# Mutating a nanobody against the Acidaminococcus HigA antidote protein

The target is a HigA-family addiction module antidote protein from Acidaminococcus.

Target sequence: MSNTIVYEDGTAFHPGSYLEDLLDDWQMTPAQFAHKLGKPLETVDQLLAGEIPVDLELASKLEEATEISAAAWLNLQFMFDEKVEAHKK

Starting nanobody, numbered sequentially along the chain: EVQLVESGGGLVQPGGSLTLSCAASGFTGGGDLMAWYRQAPGKKRELVAGISKGGRTKYMDSVKGRFTISRDNAKNSVYLQMNSLRAEDTAVYYCARVEFDPRNPLKNYISWGQGTLVTVSS

Predicted starting complex, target first:
Amino acid sequence: MSNTIVYEDGTAFHPGSYLEDLLDDWQMTPAQFAHKLGKPLETVDQLLAGEIPVDLELASKLEEATEISAAAWLNLQFMFDEKVEAHKK
Amino acid sequence: EVQLVESGGGLVQPGGSLTLSCAASGFTGGGDLMAWYRQAPGKKRELVAGISKGGRTKYMDSVKGRFTISRDNAKNSVYLQMNSLRAEDTAVYYCARVEFDPRNPLKNYISWGQGTLVTVSS
Repeated sequence: MSNTIVYEDGTAFHPGSYLEDLLDDWQMTPAQFAHKLGKPLETVDQLLAGEIPVDLELASKLEEATEISAAAWLNLQFMFDEKVEAHKK
Repeated sequence: EVQLVESGGGLVQPGGSLTLSCAASGFTGGGDLMAWYRQAPGKKRELVAGISKGGRTKYMDSVKGRFTISRDNAKNSVYLQMNSLRAEDTAVYYCARVEFDPRNPLKNYISWGQGTLVTVSS
């Protein structure tokens, strides 16, 4: 699954697309971030690829690692899910 | 400014149930996200359950299947139905209304209620 899906009426951004931008801004590798997050590299790679959802545990870990609130990460996941569901047939 | 008032806390035996309510007052509605957090003595405040503007829900693993978050848009209220309560659920429960910056969804403002105590004890 891509971390970004383009539809006629808008784009669905997986939370992983926001993380990708943050890591680029910080010039931090996925491996370095996995260490900071306290999760396996595979988990970070999957998140960046939009292959796993952000659940509340991961949102809390992301807050600790990024200083962006768990509520913000959770809301990004809600927004992604809502947009995807609206275009699913 | 939005004010949030929680109610429904109290003393309950293990296995019991409580319904927490949160009423938003002031000019604004329920925001982009409504949530319940809790804080036990000596611990960090933790996100327990969230409900989006569109009604999607997520729960922390330890409460999944026992707690249900819901919202009533007509009453500007959010609820937490807590069943099968355990001693580890003892905490002050906080209602939260979250607004996100329209220019940057990574930035938010959280309005907190004052909390309602839930005690689960024999």

All structures and binding outcomes here are computed predictions, with no experimental measurement behind them.

## Step 1: F100W

Phe100, in the binder's CDR3, rests against target Ala71, Ala72 and Asn75. With F100W, predicted binding deteriorates versus the starting design, which remains the incumbent.

Tryptophan keeps target Asn75 and reaches Met79 but leaves both alanines. The larger ring probably cannot settle over their small side chains, and a new hydrogen bond from binder Ser52 to target Glu82 does not compensate.

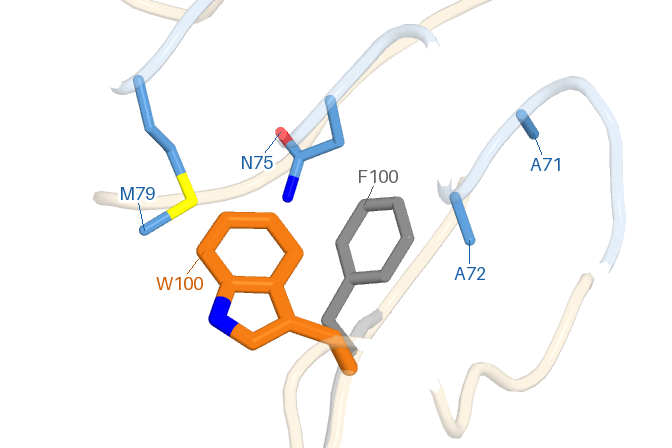
F100W beside target Ala71, Ala72, Asn75 and Met79, with the old side chain gray, the new one orange and target residues blue. Throughout, dashed lines are the polar contacts of just the one model drawn; only those that persist from model to model count as bonds in the text.

## Step 2: K58N

Lys58 in CDR2 lies against target Leu56, Leu74 and Phe78. Carrying K58N, the binder forms a predicted interaction that roughly matches the incumbent's, and lysine stays.

Asparagine keeps those neighbors, adds target Asp55 and hydrogen-bonds to the backbone of target Leu56. The cost of placing a polar amide against hydrophobic residues may cancel the bond's benefit.

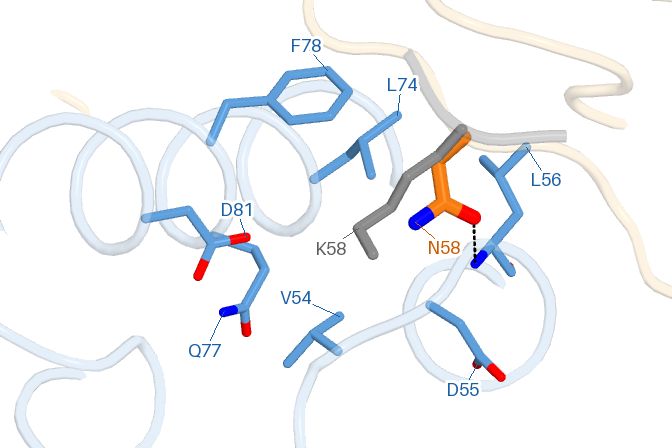
K58N with target Asp55, Leu56, Leu74 and Phe78.

## Step 3: L106Q

Leu106 in CDR3 sits among target Tyr18, Leu22, Ile68 and Leu76. In the modelled complex, L106Q is an affinity-reducing change and is dropped.

Glutamine leaves this hydrophobic cluster and only grazes target Asp25. The pose shifts too, with binder Phe100 losing target Ala71 and Asn75. Leucine probably anchors the loop in a way a polar side chain cannot.

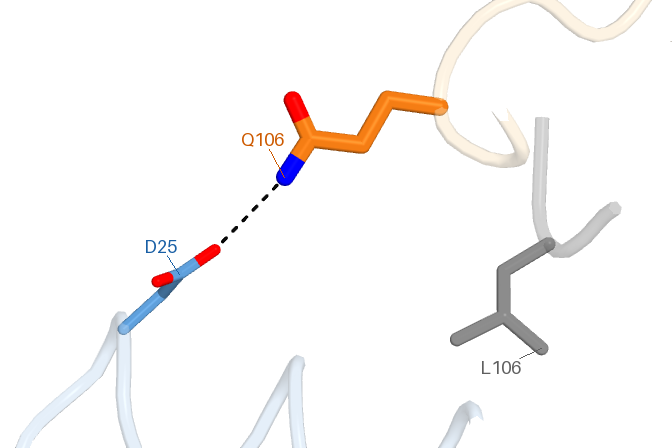
L106Q near target Asp25, with the old binder laid onto the new pose.

## Step 4: F100L

F100L replaces the CDR3 ring covering target Ala71, Ala72 and Asn75 with a smaller, branched side chain. So edited, the binder is expected to bind less strongly, and Phe100 stays.

Leucine touches target Asn75 and Met79 but neither alanine, while binder Pro105 and Leu106 both lose target Leu76. With larger and smaller replacements both faring worse, shape seems to matter beyond hydrophobicity.

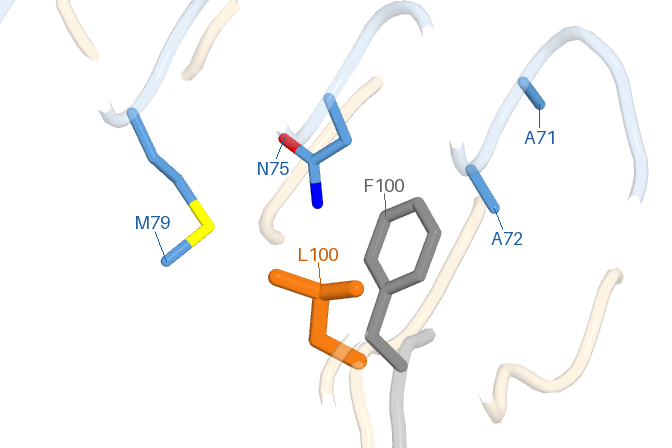
F100L with target Ala71, Ala72, Asn75 and Met79.

## Step 5: S52L and N108T

Ser52 in CDR2 touches target Phe78, and Asn108 in CDR3 hydrogen-bonds to target Ser69. With S52L and N108T, predicted binding deteriorates sharply versus the incumbent, and neither is kept.

The variant cannot be placed reliably on the target, so there are no contacts to interpret. Leucine may crowd the interface or threonine may miss the hydrogen bond; this step cannot separate the two.

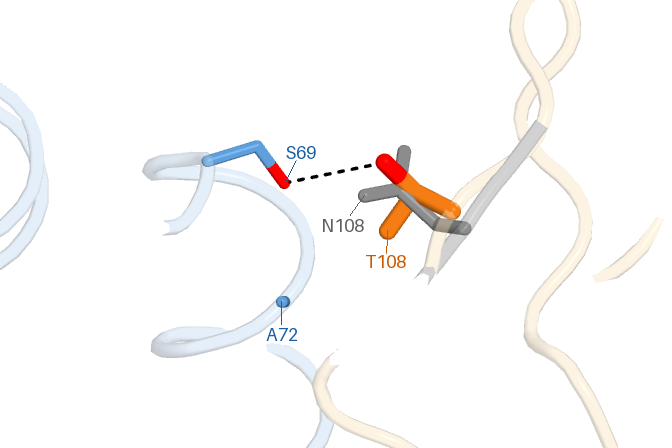
N108T with target Ser69 and Ala72.

## Step 6: G50Q

Gly50 in CDR2 only skims target Leu74 and Phe78. Carrying G50Q, the binder forms a far weaker predicted interaction than the incumbent, and the mutation is discarded.

No dependable binding geometry emerges. Plausibly, the gap beside glycine is too tight and too hydrophobic for a long polar side chain.

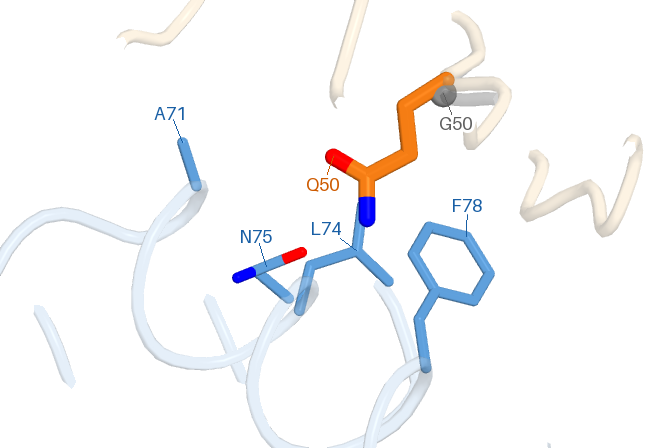
G50Q laid onto the earlier design's pose, with target Ala71, Leu74, Asn75 and Phe78.

## Step 7: G50W

G50W puts a large aromatic group where binder Gly50 makes slight contact with target Leu74 and Phe78. It is predicted to be a strongly affinity-reducing change, leaving the incumbent in place.

The bound arrangement is again uncertain. Tryptophan is much more hydrophobic than glutamine, so limited room is the likelier shared explanation.

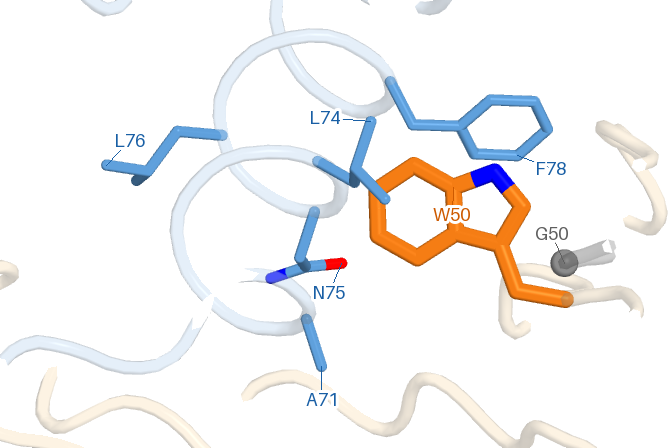
G50W with target Ala71, Leu74, Asn75, Leu76 and Phe78.

## Step 8: K58S

K58S shortens the CDR2 side chain that lies against target Leu56, Leu74 and Phe78. With this mutation, the binder is expected to bind more strongly, and it becomes the incumbent.

Serine hydrogen-bonds to the backbone of target Leu56 while still touching Leu74 and Phe78, and binder framework Leu47 gains target Ala70. Asparagine makes both gains without a benefit, so serine's advantage may lie in forming the bond with less polar bulk to bury.

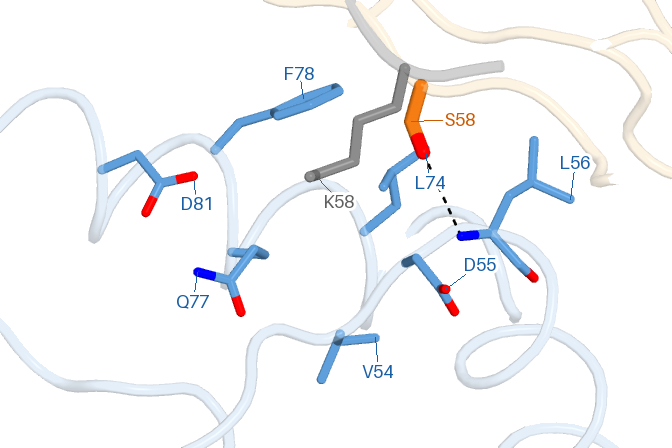
K58S with target Asp55, Leu56, Leu74 and Phe78.

## Step 9: S52R

Binder Ser52 presents a small hydroxyl side chain to target Phe78. With S52R, computed binding deteriorates greatly versus the K58S incumbent, so serine stays.

Arginine keeps target Phe78, hydrogen-bonds to Asn75 and forms a salt bridge with Glu82. These attractive-looking contacts do not explain the loss. Confining a long, charged side chain may cost more than they return.

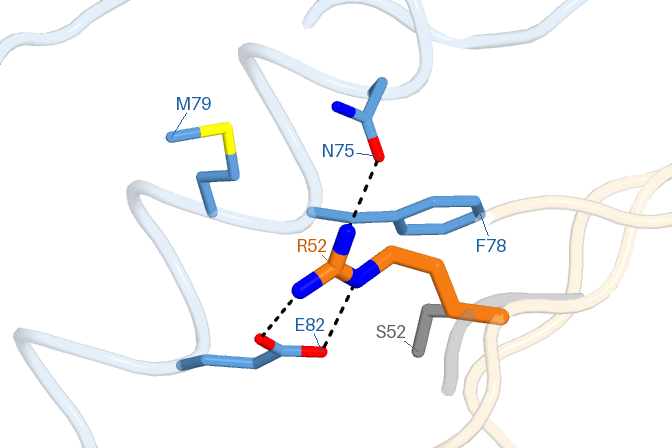
S52R with target Asn75, Phe78, Met79 and Glu82.

## Step 10: F100Y and L106Y

In the incumbent's CDR3, Phe100 covers target Ala71, Ala72 and Asn75, while Leu106 meets target Tyr18, Ile68 and Leu76. Carrying F100Y and L106Y, the binder forms a weaker predicted interaction, and the pair is dropped.

Binder Tyr100 moves to target Tyr18, Leu76 and Met79, hydrogen-bonding to the first, and binder Tyr106 ends up against target Asp21. The bond from binder Asn108 to target Ser69 disappears. The loop seems to rearrange unfavorably, though neither mutation can be singled out.

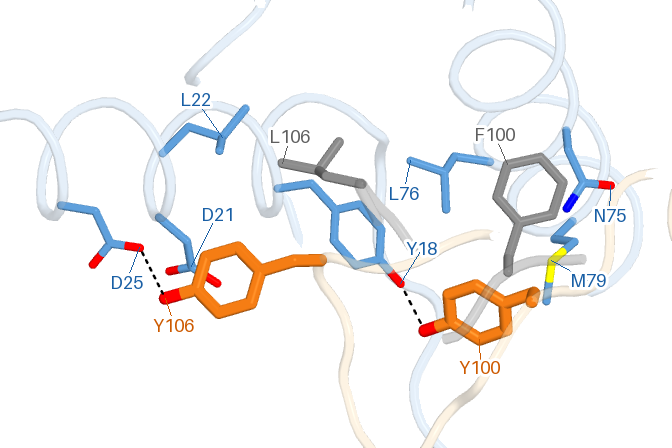
F100Y and L106Y near target Tyr18, Asp21, Leu76 and Met79, with the old binder laid onto the new pose.

## Step 11: S52L

S52L, now on its own, replaces the CDR2 serine beside target Phe78. In the modelled complex it reduces affinity greatly and is rejected.

Leucine still touches target Phe78, but Leu33 in CDR1 loses that ring. Binder Arg56 also trades its hydrogen bond to the backbone of target Asp81 for a salt bridge. Added bulk probably disturbs the neighboring contacts, and could suffice to explain step 5.

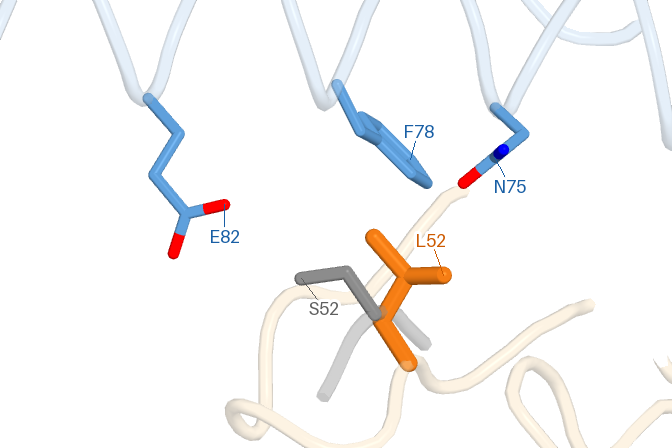
S52L with target Asn75, Phe78 and Glu82.

## Step 12: Y59F

Tyr59 in CDR2 just brushes target Leu56, and Y59F removes its hydroxyl. So edited, the binder is expected to bind about as strongly, and the incumbent stands.

Phenylalanine makes the same marginal contact, while a hydrogen bond from the backbone of binder Asp61 to target Glu57 is lost. Neither that bond nor the hydroxyl appears to contribute much.

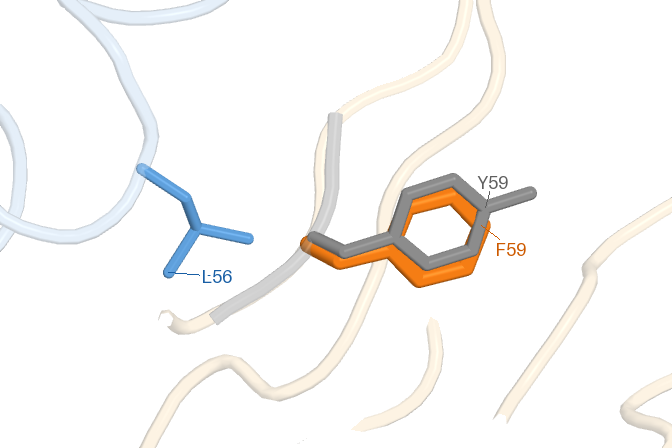
Y59F beside target Leu56.

## Step 13: S52Y

S52Y places an aromatic ring where binder Ser52 meets target Phe78. Predicted binding deteriorates steeply versus the incumbent, and the mutation is discarded.

Tyrosine contacts target Leu74, Asn75 and Phe78, hydrogen-bonding to the backbone of the first two. However, binder Leu33 loses target Phe78, binder Leu47 loses target Ala70, and binder Arg56 again swaps its backbone bond for a salt bridge. Three chemically different replacements now fare badly here, pointing to size as the problem.

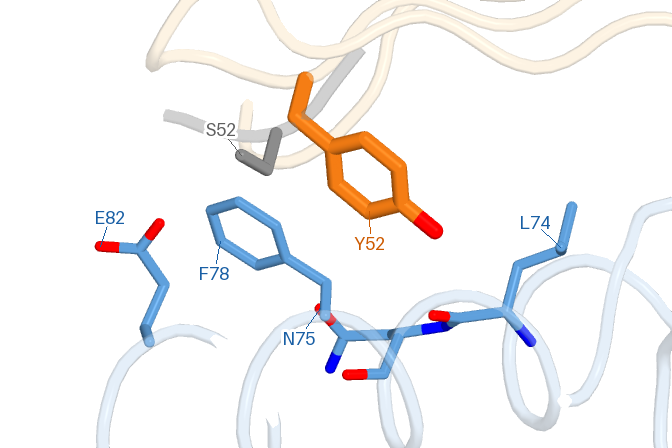
S52Y with target Leu74, Asn75, Phe78 and Glu82.

## Step 14: R56G and F100L

Arg56 in CDR2 lies along target Phe78, Asp81 and Glu82, bonding to the Asp81 backbone; binder Phe100 covers target Ala71, Ala72 and Asn75. Carrying R56G and F100L, the binder forms a weaker modelled interaction than the incumbent, and neither is retained.

Glycine hardly reaches target Phe78, and leucine exchanges target Ala71 for Met79. Binder Ser58 also loses target Phe78. Since F100L is unfavorable alone in step 4, the cost of removing arginine remains unclear.

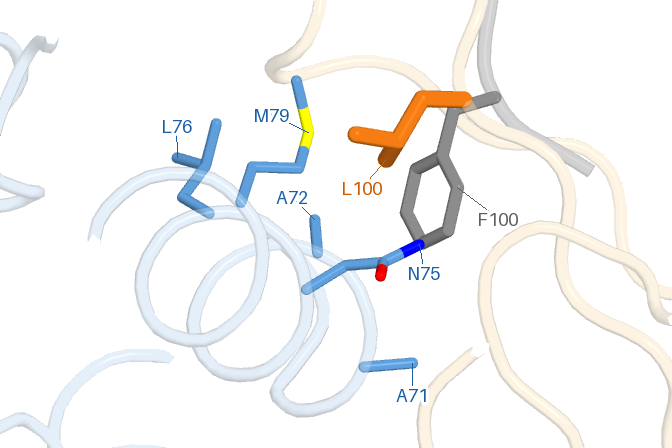
F100L with target Ala71, Ala72, Asn75, Leu76 and Met79.

## Step 15: Y59Q and F100I

Binder Tyr59 grazes target Leu56, and binder Phe100 rests on target Ala71, Ala72 and Asn75. Together, Y59Q and F100I are a predicted affinity-reducing change, so the incumbent stays.

Glutamine remains peripheral, while isoleucine keeps only target Asn75. A new salt bridge from binder Arg56 to target Glu85 does not rescue the pair. Lost alanine packing is the likelier cause, although neither mutation is isolated.

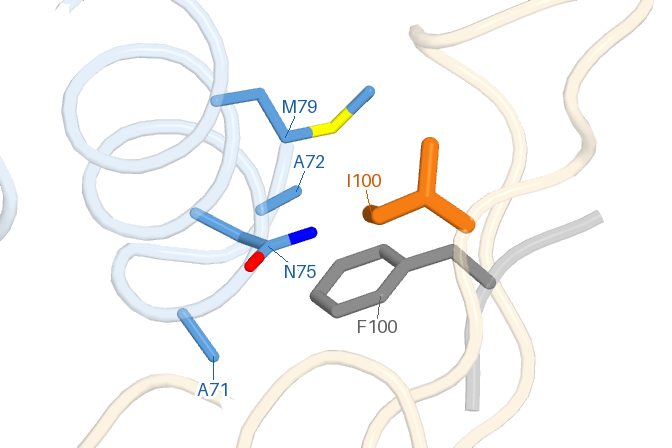
F100I with target Ala71, Ala72, Asn75 and Met79.

## Step 16: R56Y and N108D

Binder Arg56 contacts target Phe78, Asp81 and Glu82, and binder Asn108 hydrogen-bonds to target Ser69. Edited by R56Y and N108D, the binder is expected to bind more strongly. Both join K58S in the incumbent.

Tyrosine keeps all three neighbors without arginine's bond to the target Asp81 backbone, and aspartate preserves the bond to target Ser69. A rigid ring may pack at less entropic cost, or a carboxylate may accept a stronger hydrogen bond. The credit belongs to the pair.

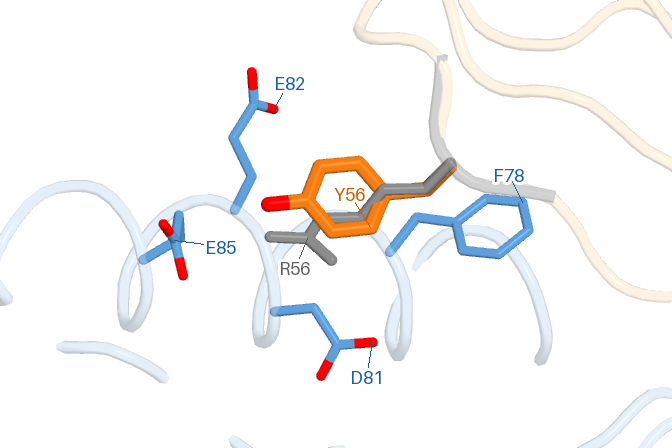
R56Y with target Phe78, Asp81, Glu82 and Glu85.

## Step 17: G50L and L106Y

Binder Gly50 lightly touches target Leu56, Leu74 and Phe78, while binder Leu106 nestles against target Tyr18, Ile68 and Leu76. With G50L and L106Y, predicted binding deteriorates versus the incumbent, and both are dropped.

The new leucine presses against target Leu74 and Phe78. Tyrosine contacts target Tyr18, Leu22 and Ile68 and bonds to the Tyr18 backbone, but misses Leu76. Binder Leu47 also loses target Ala70. Either replacement may be too bulky for its site.

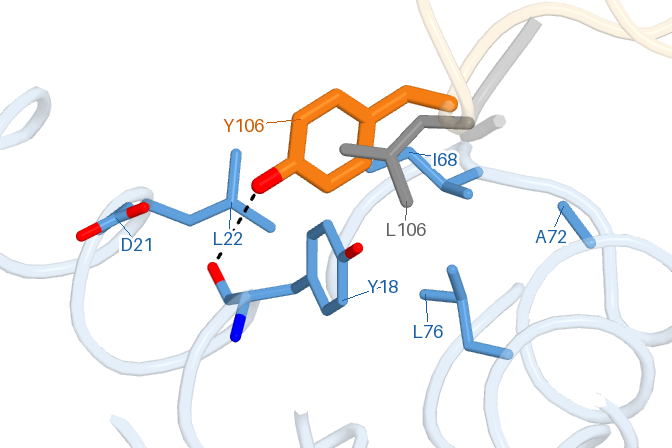
L106Y with target Tyr18, Leu22, Ile68 and Leu76.

## Step 18: G50P

G50P introduces a compact ring where the CDR2 glycine skims target Leu56, Leu74 and Phe78. Carrying it, the binder forms a stronger predicted interaction than the incumbent, and the mutation is kept.

Proline packs against target Leu74 and Phe78, and binder Asp61 no longer sits near the like-charged target Asp55. Proline probably fills a gap too small for longer side chains, and may also stiffen the backbone.

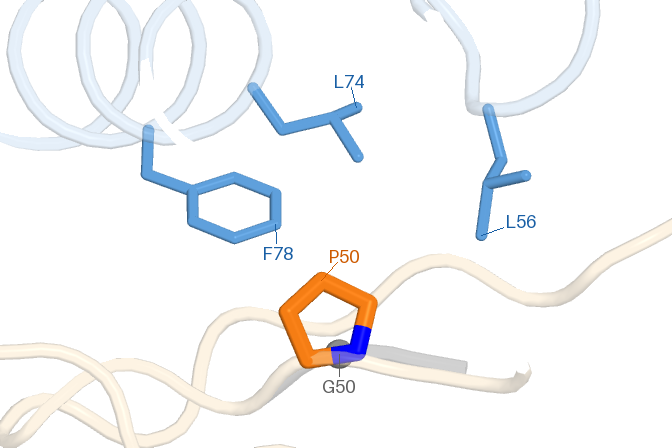
G50P with target Leu56, Leu74 and Phe78.

## The design carrying G50P, R56Y, K58S and N108D

Best design overall: EVQLVESGGGLVQPGGSLTLSCAASGFTGGGDLMAWYRQAPGKKRELVAPISKGGYTSYMDSVKGRFTISRDNAKNSVYLQMNSLRAEDTAVYYCARVEFDPRNPLKDYISWGQGTLVTVSS

This nanobody is predicted to bind far better than the starting design, with a confidently modelled interface.

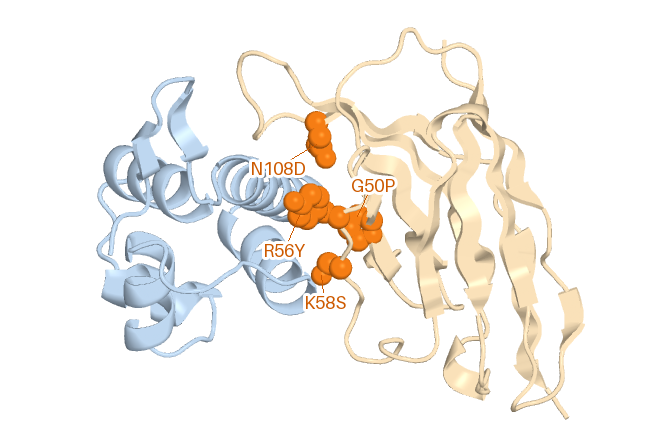
The whole final complex, with the target pale blue, the binder pale orange and side chains that differ from the start as orange spheres.

## What this target wants from a binder

The predictions favor close, largely hydrophobic packing along the target helix bearing Ala71, Leu74 and Phe78. In CDR2, they favor compact residues: proline at 50, serine at 52, and serine at 58 for its bond to the target Leu56 backbone. Binder Leu33, Leu47 and Val98 complete this surface but are untested.

In CDR3, the preferred residues are Phe100 over target Ala71 and Ala72, and Leu106, beside Pro105, in the target's Tyr18, Leu22, Ile68 and Leu76 cluster. Binder Tyr56 and Asp108 are favored as a pair, the first lying on target Phe78, Asp81 and Glu82 and the second bonding to target Ser69.

The predictions argue against bulk at binder position 52, long or large side chains at 50, glutamine at 106, and replacements at 100 that leave target Ala71. Extra hydrogen bonds and salt bridges do not appear to make up for disturbed packing.